# Fitting a nanobody to an MGMT family protein

The site on this MGMT family protein from Kribbella posed a mixed chemical problem. Aromatic and aliphatic side chains lay among glutamines, arginines and acidic residues, so a binder had to cover nonpolar surface while leaving polar groups with partners or access to water.

Target sequence: MDREEYVEAVLVAVESIPAGRVATYGDIAEYVGQGGPRQVGAVMREYGGAVGWWRVIRASGIPADEVLDQQIQLLRGDGIRVTNGKVNLREVRWNPEEQL

Starting nanobody: QVQLQESGGGLVQAGGSLRLSCAVSGSISSISMLDWYRQAPGKQRELVASLLSSGSAVYADSVKGRFTITRDNAKNTVYLQMNSLKPEDTAVYYCHALRLTFGDDISGVNYWGQGTQVTVSS

Computed backbone of the complex, before any changes:
Amino acid sequence: MDREEYVEAVLVAVESIPAGRVATYGDIAEYVGQGGPRQVGAVMREYGGAVGWWRVIRASGIPADEVLDQQIQLLRGDGIRVTNGKVNLREVRWNPEEQL
Amino acid sequence: QVQLQESGGGLVQAGGSLRLSCAVSGSISSISMLDWYRQAPGKQRELVASLLSSGSAVYADSVKGRFTITRDNAKNTVYLQMNSLKPEDTAVYYCHALRLTFGDDISGVNYWGQGTQVTVSS
Repeated sequence: MDREEYVEAVLVAVESIPAGRVATYGDIAEYVGQGGPRQVGAVMREYGGAVGWWRVIRASGIPADEVLDQQIQLLRGDGIRVTNGKVNLREVRWNPEEQL
Repeated sequence: QVQLQESGGGLVQAGGSLRLSCAVSGSISSISMLDWYRQAPGKQRELVASLLSSGSAVYADSVKGRFTITRDNAKNTVYLQMNSLKPEDTAVYYCHALRLTFGDDISGVNYWGQGTQVTVSS
């Protein structure tokens, strides 16, 4: 897929994450079916602020210090439990094959 | 790169209203979120309200329903309308901007204003 199509596919995938669920960068790459976490990150760097970027999280479940307050507030606003700065991915990981 | 300057703080009686302004200048197009924080004496700085680039707003529970964050894109100014003020709202209020960055994962650059004092008397 070309660059413009790839960018759109990544943004659509992130916009598809329902409130109350999260995905890792690798999850988005797998959903799109092209590229890896770094390529997803490159799209998010340029365009991520226009979509639900807080729903894409590190595999550890711990936000980076620089976005910690904002990501936690936004995730809590989605109804996600955040304890000691950490999200339990087992509880809230997005499964795009599951109907909501 | 991003400069933030607050204004509109002051002394107000409990139950009153006050509107804070934050002038935003510099590399504005790269800003992903605009926020207000506050810090009361002896307390940690806390996030009060956030405005996403989509126009959606999020609030701390302690101010929900009383405070409203808005933006005037033509003037590059962010506002915090504070209604039904309580003595507990007394704090220095800071305008804040987040520019998202991405390396291996999501990160950001944080920009802070100088702060404006709000004092709510009983």

All structures and outcomes here were computed predictions, and real binding may differ. Residues are numbered sequentially along each chain, without an antibody numbering scheme.

At the start, the nanobody's CDR1, CDR2 and framework gathered around target residues D69, Q70, Q73 and L74. CDR3 lay across target W53 and reached Y25, R38, R45 and R58. Each candidate was made from the best design so far.

## S53K/F102W/G103E

S53K in CDR2, with F102W/G103E in CDR3, was expected to give a stronger binder. Binder W102 kept the phenylalanine's contacts with target G41 and R45, left M44, and reached Y25, P37 and R38. Binder K53 rested against target G49, whose backbone the serine had hydrogen-bonded. Binder E103 found no lasting partner, and D104 lost its salt bridge to target R38. The broader indole plausibly outweighed these losses, though its effect was not isolated. All three substitutions were carried forward.

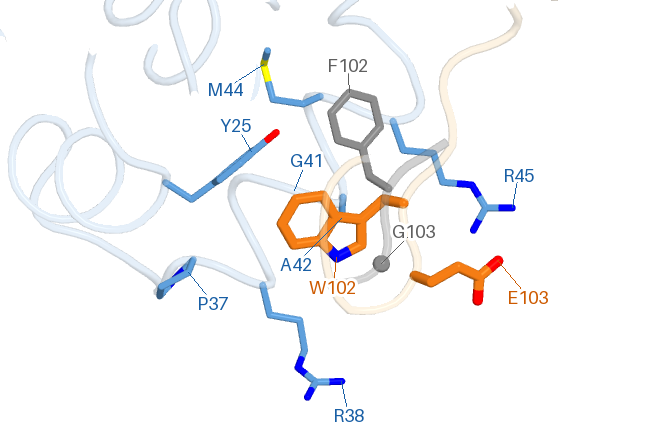
F102W and G103E near target Y25, R38, G41 and R45, with old side chains gray, new ones orange and target residues blue. These views use one predicted model apiece and draw its polar contacts as dashes; the text counts only contacts that most of the models share.

## L98F/T101D

The CDR3 pair L98F/T101D yielded a candidate expected to be a far weaker binder. Binder L98 had fitted against target W53, V67 and Q70, while T101 only grazed target R45. The candidate could not be placed reliably, so crowding by the rigid phenyl ring remained a conjecture. Neither substitution was kept.

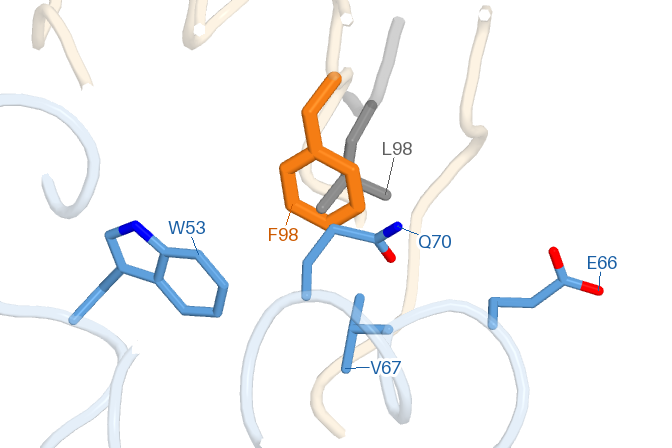
L98F beside target W53, V67 and Q70.

## S50R/L100T

A far weaker binder was also expected from S50R/L100T, which was discarded. In CDR2, S50 had hydrogen-bonded to target Q73, and in CDR3, L100 had leaned on target W53. Arginine demands more room than serine, and threonine offers an indole less hydrocarbon than leucine does. Either could have mattered, but no dependable structure emerged to distinguish them.

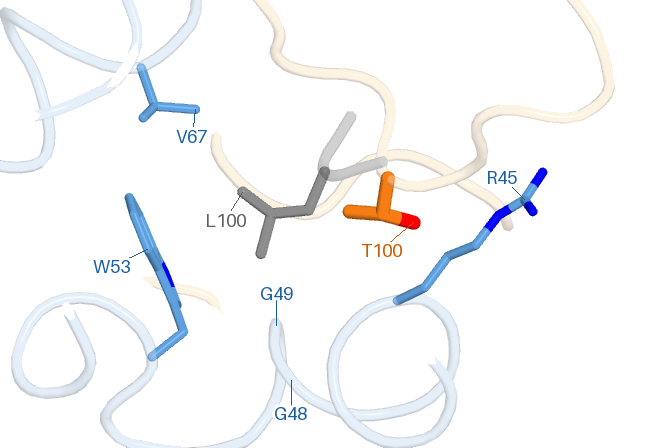
L100T, overlaid on the earlier design's pose, near target G49, W53 and V67.

## T101F/I106V

With T101F/I106V in CDR3, the nanobody was expected to be a stronger binder. Binder I106 had lain against target Y25 and W53. The shorter valine touched target W53 and V67 and hydrogen-bonded to Y25 through its backbone. Binder F101 made no persistent contact, and K53 left target G49.

Nearby, binder W102 gained a hydrogen bond to target Y25 and contact with M44 and G48, suggesting that the loop had settled more closely. This candidate became the best design so far.

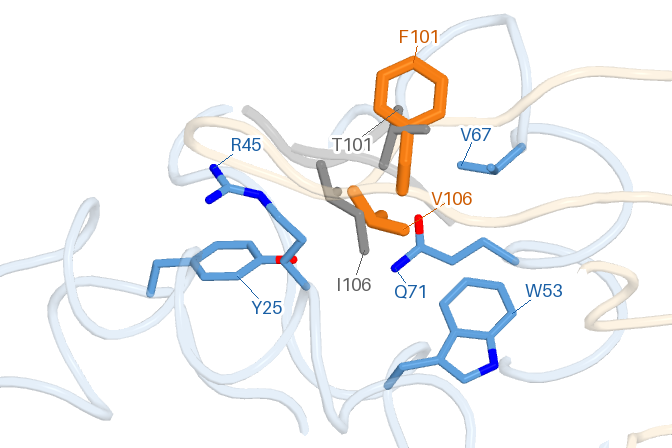
I106V and T101F with target Y25, R45, W53 and V67.

## V58L/W102L/V106I

The V58L/W102L/V106I candidate was expected to be a much weaker binder and was dropped. Binder L102 retained target M44 and G48 and bonded to Y25 through its backbone, but lacked the indole's reach to G41, R45 and W53. Binder L58 added target L74, while binder I106 traded its backbone bond and target V67 for contact with Y25 and V56. Lost aromatic coverage was a likely, unproven cause.

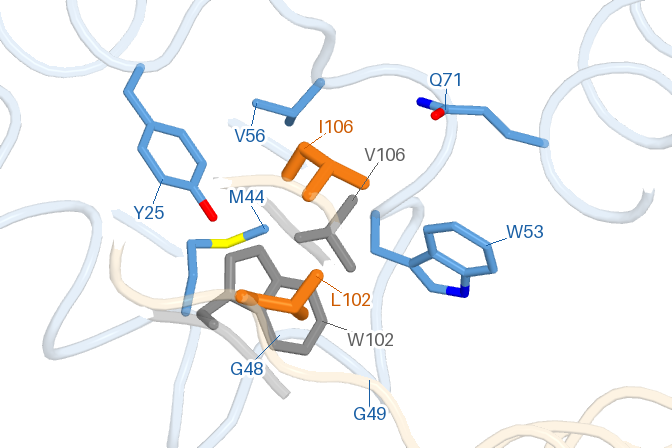
W102L and V106I among target Y25, M44, G48, W53 and V56.

## D35Q/L52R/S107K

Spanning all three CDRs, D35Q/L52R/S107K was expected to make a weaker binder. Binder Q35 still touched target Q70 but lacked the aspartate's hydrogen bond. Binder R52 stayed on target W54, exchanging contact with L74 for a hydrogen bond to the V51 backbone. Binder K107 merely brushed target E66, to which serine had hydrogen-bonded, so opposite charges did not guarantee a salt bridge. The set was not retained.

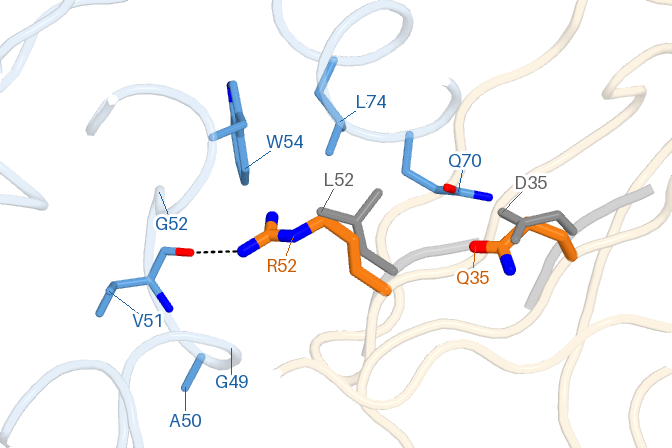
L52R and D35Q near target V51, W54, Q70 and L74.

## L100N/G108K

For L100N/G108K in CDR3, the expectation was a far weaker binder, and the pair was set aside. An amide replaced the leucine lying against target W53, and lysine replaced a glycine that skimmed target E66 and V67. Lost nonpolar contact or reduced backbone freedom might have been responsible, but the modelled complex was too uncertain to tell.

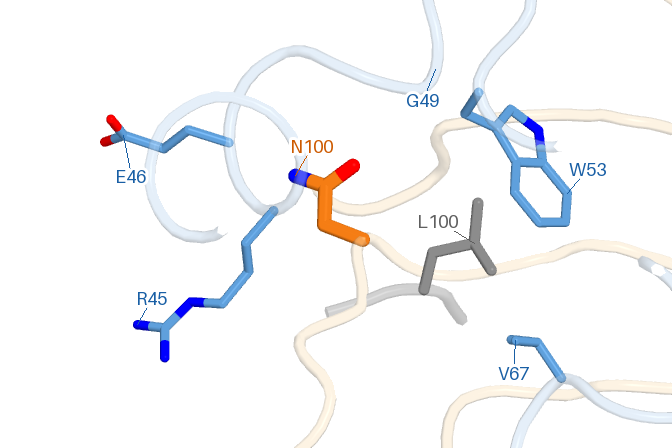
L100N beside target R45, G49, W53 and V67.

## M33G/L100V

Shortening two side chains through M33G/L100V was expected to produce a much weaker binder. In CDR1, M33 had spanned target W53, Q70 and L74, and binder L100 had also met W53. No reliable arrangement was predicted, although both substitutions plausibly stripped cover from that target tryptophan. Both original residues stayed.

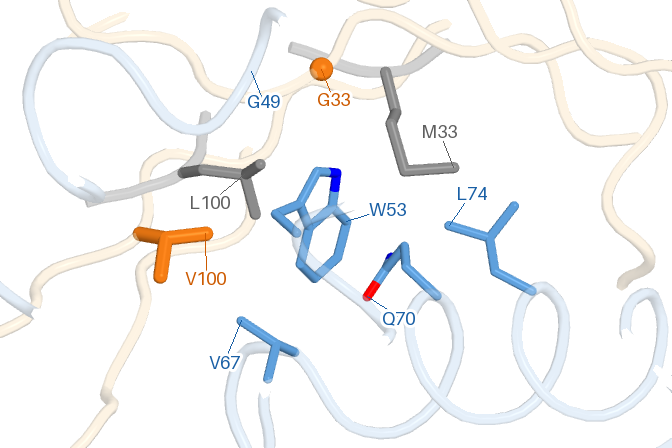
L100V and M33G around target W53, V67, Q70 and L74.

## D35Y/L52M

The candidate bearing D35Y/L52M was expected to be a far weaker binder and went no further. A bulky phenol replaced the binder carboxylate that had hydrogen-bonded to target Q70. Flexible methionine replaced the leucine against target W54 and L74. Disruption near Q70 was chemically reasonable, but the new contacts could not be established.

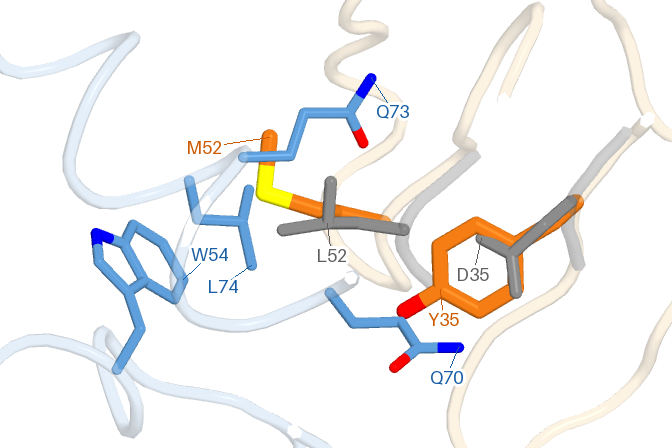
L52M and D35Y with target W54, Q70, Q73 and L74.

## V58K/W102F/V106I

A much weaker binder was expected from V58K/W102F/V106I. The nanobody shifted, with its K58 leaving target Q73 for W54 and L74 and forming a salt bridge to D78, close to the like charge of R55. Binder F102 lacked the indole's hydrogen bond to target Y25, and framework Y37 lost its bond to target D69. Neither the new ion pair nor the wider contacts of binder I106 appeared to compensate, and the candidate was dropped.

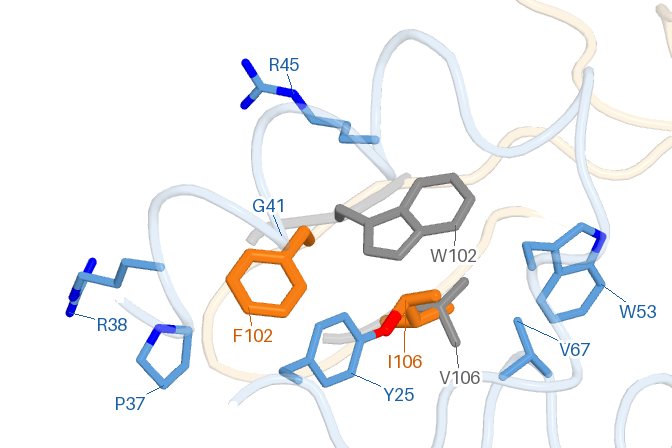
W102F and V106I near target Y25, G41, R45, W53 and V67.

## V58K/W102F

V58K/W102F, with binder V106 left in place, was still expected to be a far weaker binder. The preceding loss therefore did not require V106I. This pair put a charge beside target Q73 and removed the indole that bonded to target Y25, but it gave no trustworthy structure for separating those effects. It too was rejected.

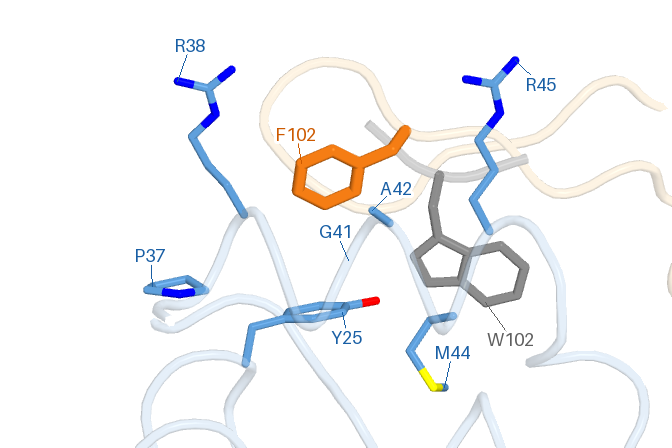
W102F beside target Y25, G41, M44 and R45.

## S50G/V58A

Trimming CDR2 with S50G/V58A left a binder expected to be about equally strong. Glycine gave up the serine's hydrogen bond to target Q73, while alanine preserved the valine's contact with that residue. The bond apparently contributed little net benefit, perhaps because water could replace it. The best design so far was unchanged.

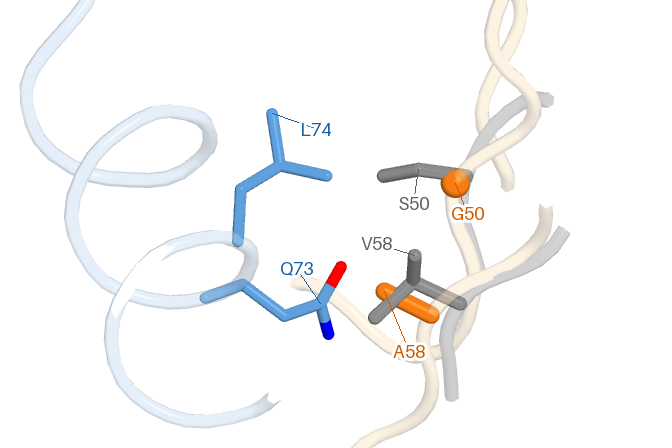
V58A and S50G next to target Q73 and L74.

## V58I/W102F

V58I/W102F was expected to give a much weaker binder and was not adopted. Binder I58 added contact with target L74. Binder F102 kept most of the tryptophan's neighbours but lost target G48 and the hydrogen bond to Y25, consistent with a ring that has no NH donor. Binder contacts with target Q70 and Q73 also thinned, so the penalty could not be assigned to the ring alone.

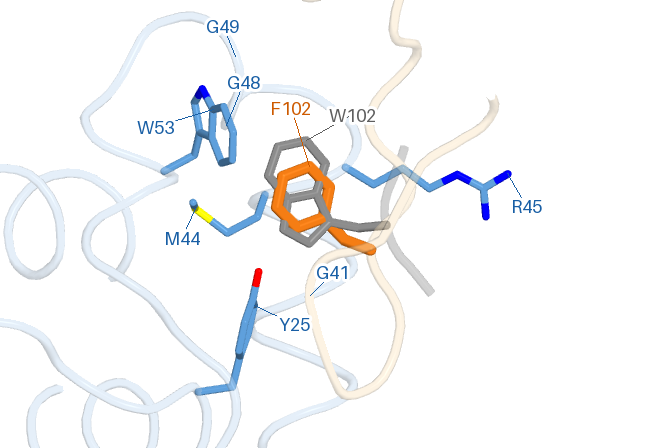
W102F among target Y25, M44, R45, G48 and W53.

## L98Y/L100F

Introducing aromatic rings through L98Y/L100F led to an expected far weaker binder. Binder L98 had sat against target V67 and Q70, and binder L100 against target W53. Flat, larger side chains may have fitted these spaces poorly, though the candidate's position was too uncertain to show a clash. Both leucines were retained.

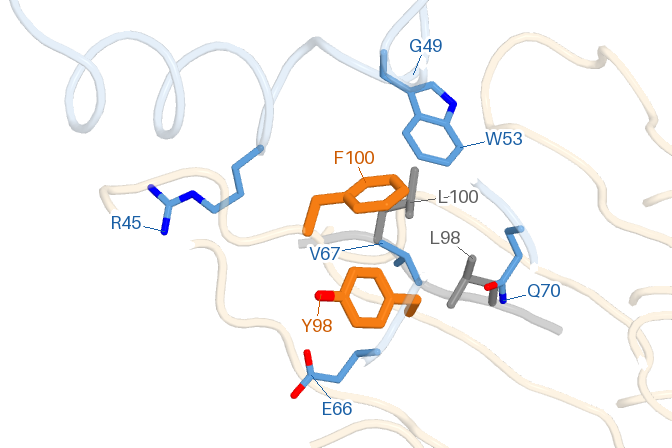
L100F and L98Y near target W53, V67 and Q70.

## V58I/L98Y/V106L

With V58I/L98Y/V106L, the nanobody was again expected to be a much weaker binder. All three substitutions enlarged side chains already touching the target, at Q73, at V67 and Q70, and at W53 and V67 respectively. Overfilling was a possible explanation, with no dependable complex to support it. None was carried forward.

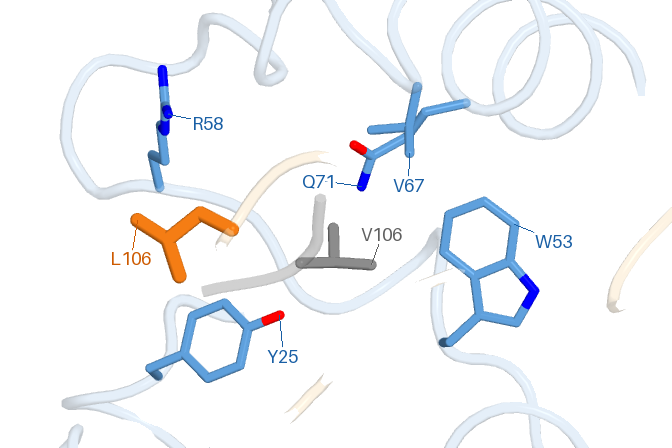
V106L, superimposed on the earlier design's pose, with target Y25, W53 and V67.

## L100V/E103D/D104W

The CDR3 set L100V/E103D/D104W was expected to yield a far weaker binder and was discarded. Binder V100 still reached target W53 and added V67, but binder D103 and W104 had no stable partners. The salt bridge from binder D104 to target R38, present again in the best design so far, disappeared. Binder V106 also lost its hold on target Y25 and W53, suggesting a disturbance that spread along the loop.

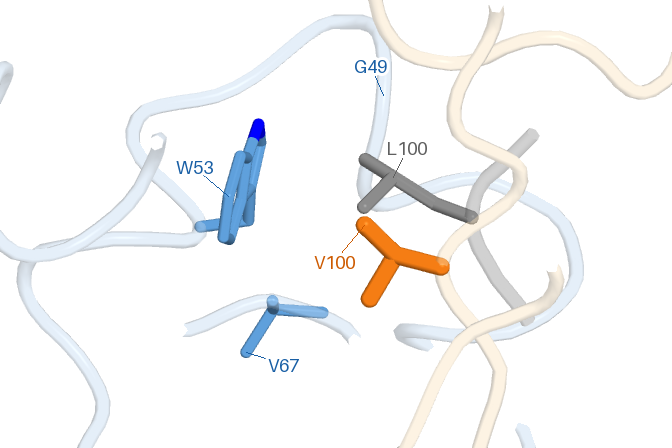
L100V beside target G49, W53 and V67.

## S32D/D105N

S32D in CDR1 and D105N in CDR3 together gave an expected stronger binder, and both were kept. Binder D32 lightly touched target G49, where serine had made no steady contact. Binder N105 remained against target Y25 and R58 without the aspartate's salt bridge to R58. A neutral amide may cost less to remove from water, but the contacts alone did not explain the gain.

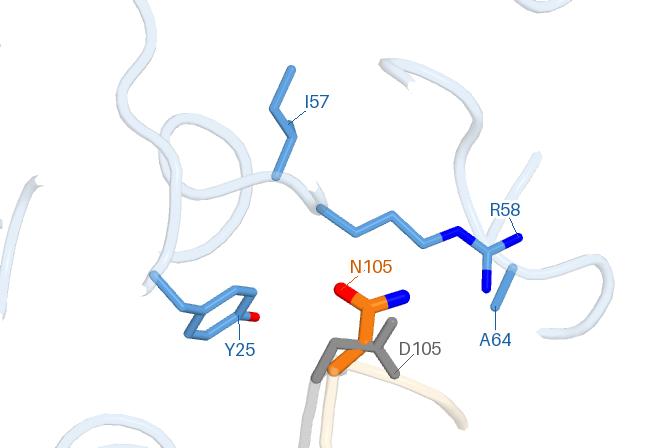
D105N with target Y25, I57, R58 and A64.

## The final design

The best design overall carried S32D/S53K/T101F/F102W/G103E/D105N/I106V and was expected to be a far stronger binder than the starting nanobody, with a confidently predicted interface.

Final sequence: QVQLQESGGGLVQAGGSLRLSCAVSGSISSIDMLDWYRQAPGKQRELVASLLKSGSAVYADSVKGRFTITRDNAKNTVYLQMNSLKPEDTAVYYCHALRLFWEDNVSGVNYWGQGTQVTVSS

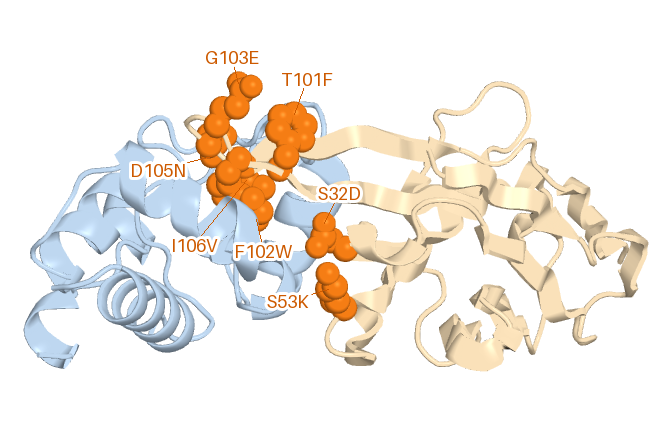
The whole final complex, with the target pale blue, the binder pale orange and side chains that differ from the start as orange spheres.

## What this target wanted from a binder

The predictions favored a broad aromatic side chain able to donate a hydrogen bond at binder position 102, where tryptophan engaged target Y25 and the surface from G41 to W53. They also favored moderate aliphatic side chains, binder M33, L52, L98, L100 and V106, over the patch formed by target W53, W54, V67 and L74. Polar groups completed the fit: binder D35 and Y37 hydrogen-bonded in the target's D69 and Q70 region, binder S107 and N110 engaged target E66, and neutral binder N105 lay beside target R58. Binder positions 50 and 58 tolerated smaller residues.

The predictions disfavored candidates that replaced binder W102, L100 or D35, put an aromatic ring at binder position 98, or enlarged binder V58. Salt bridges were a poor guide to the outcome. Because every candidate combined substitutions, these preferences were inferred from recurring patterns, and no single residue's contribution was established.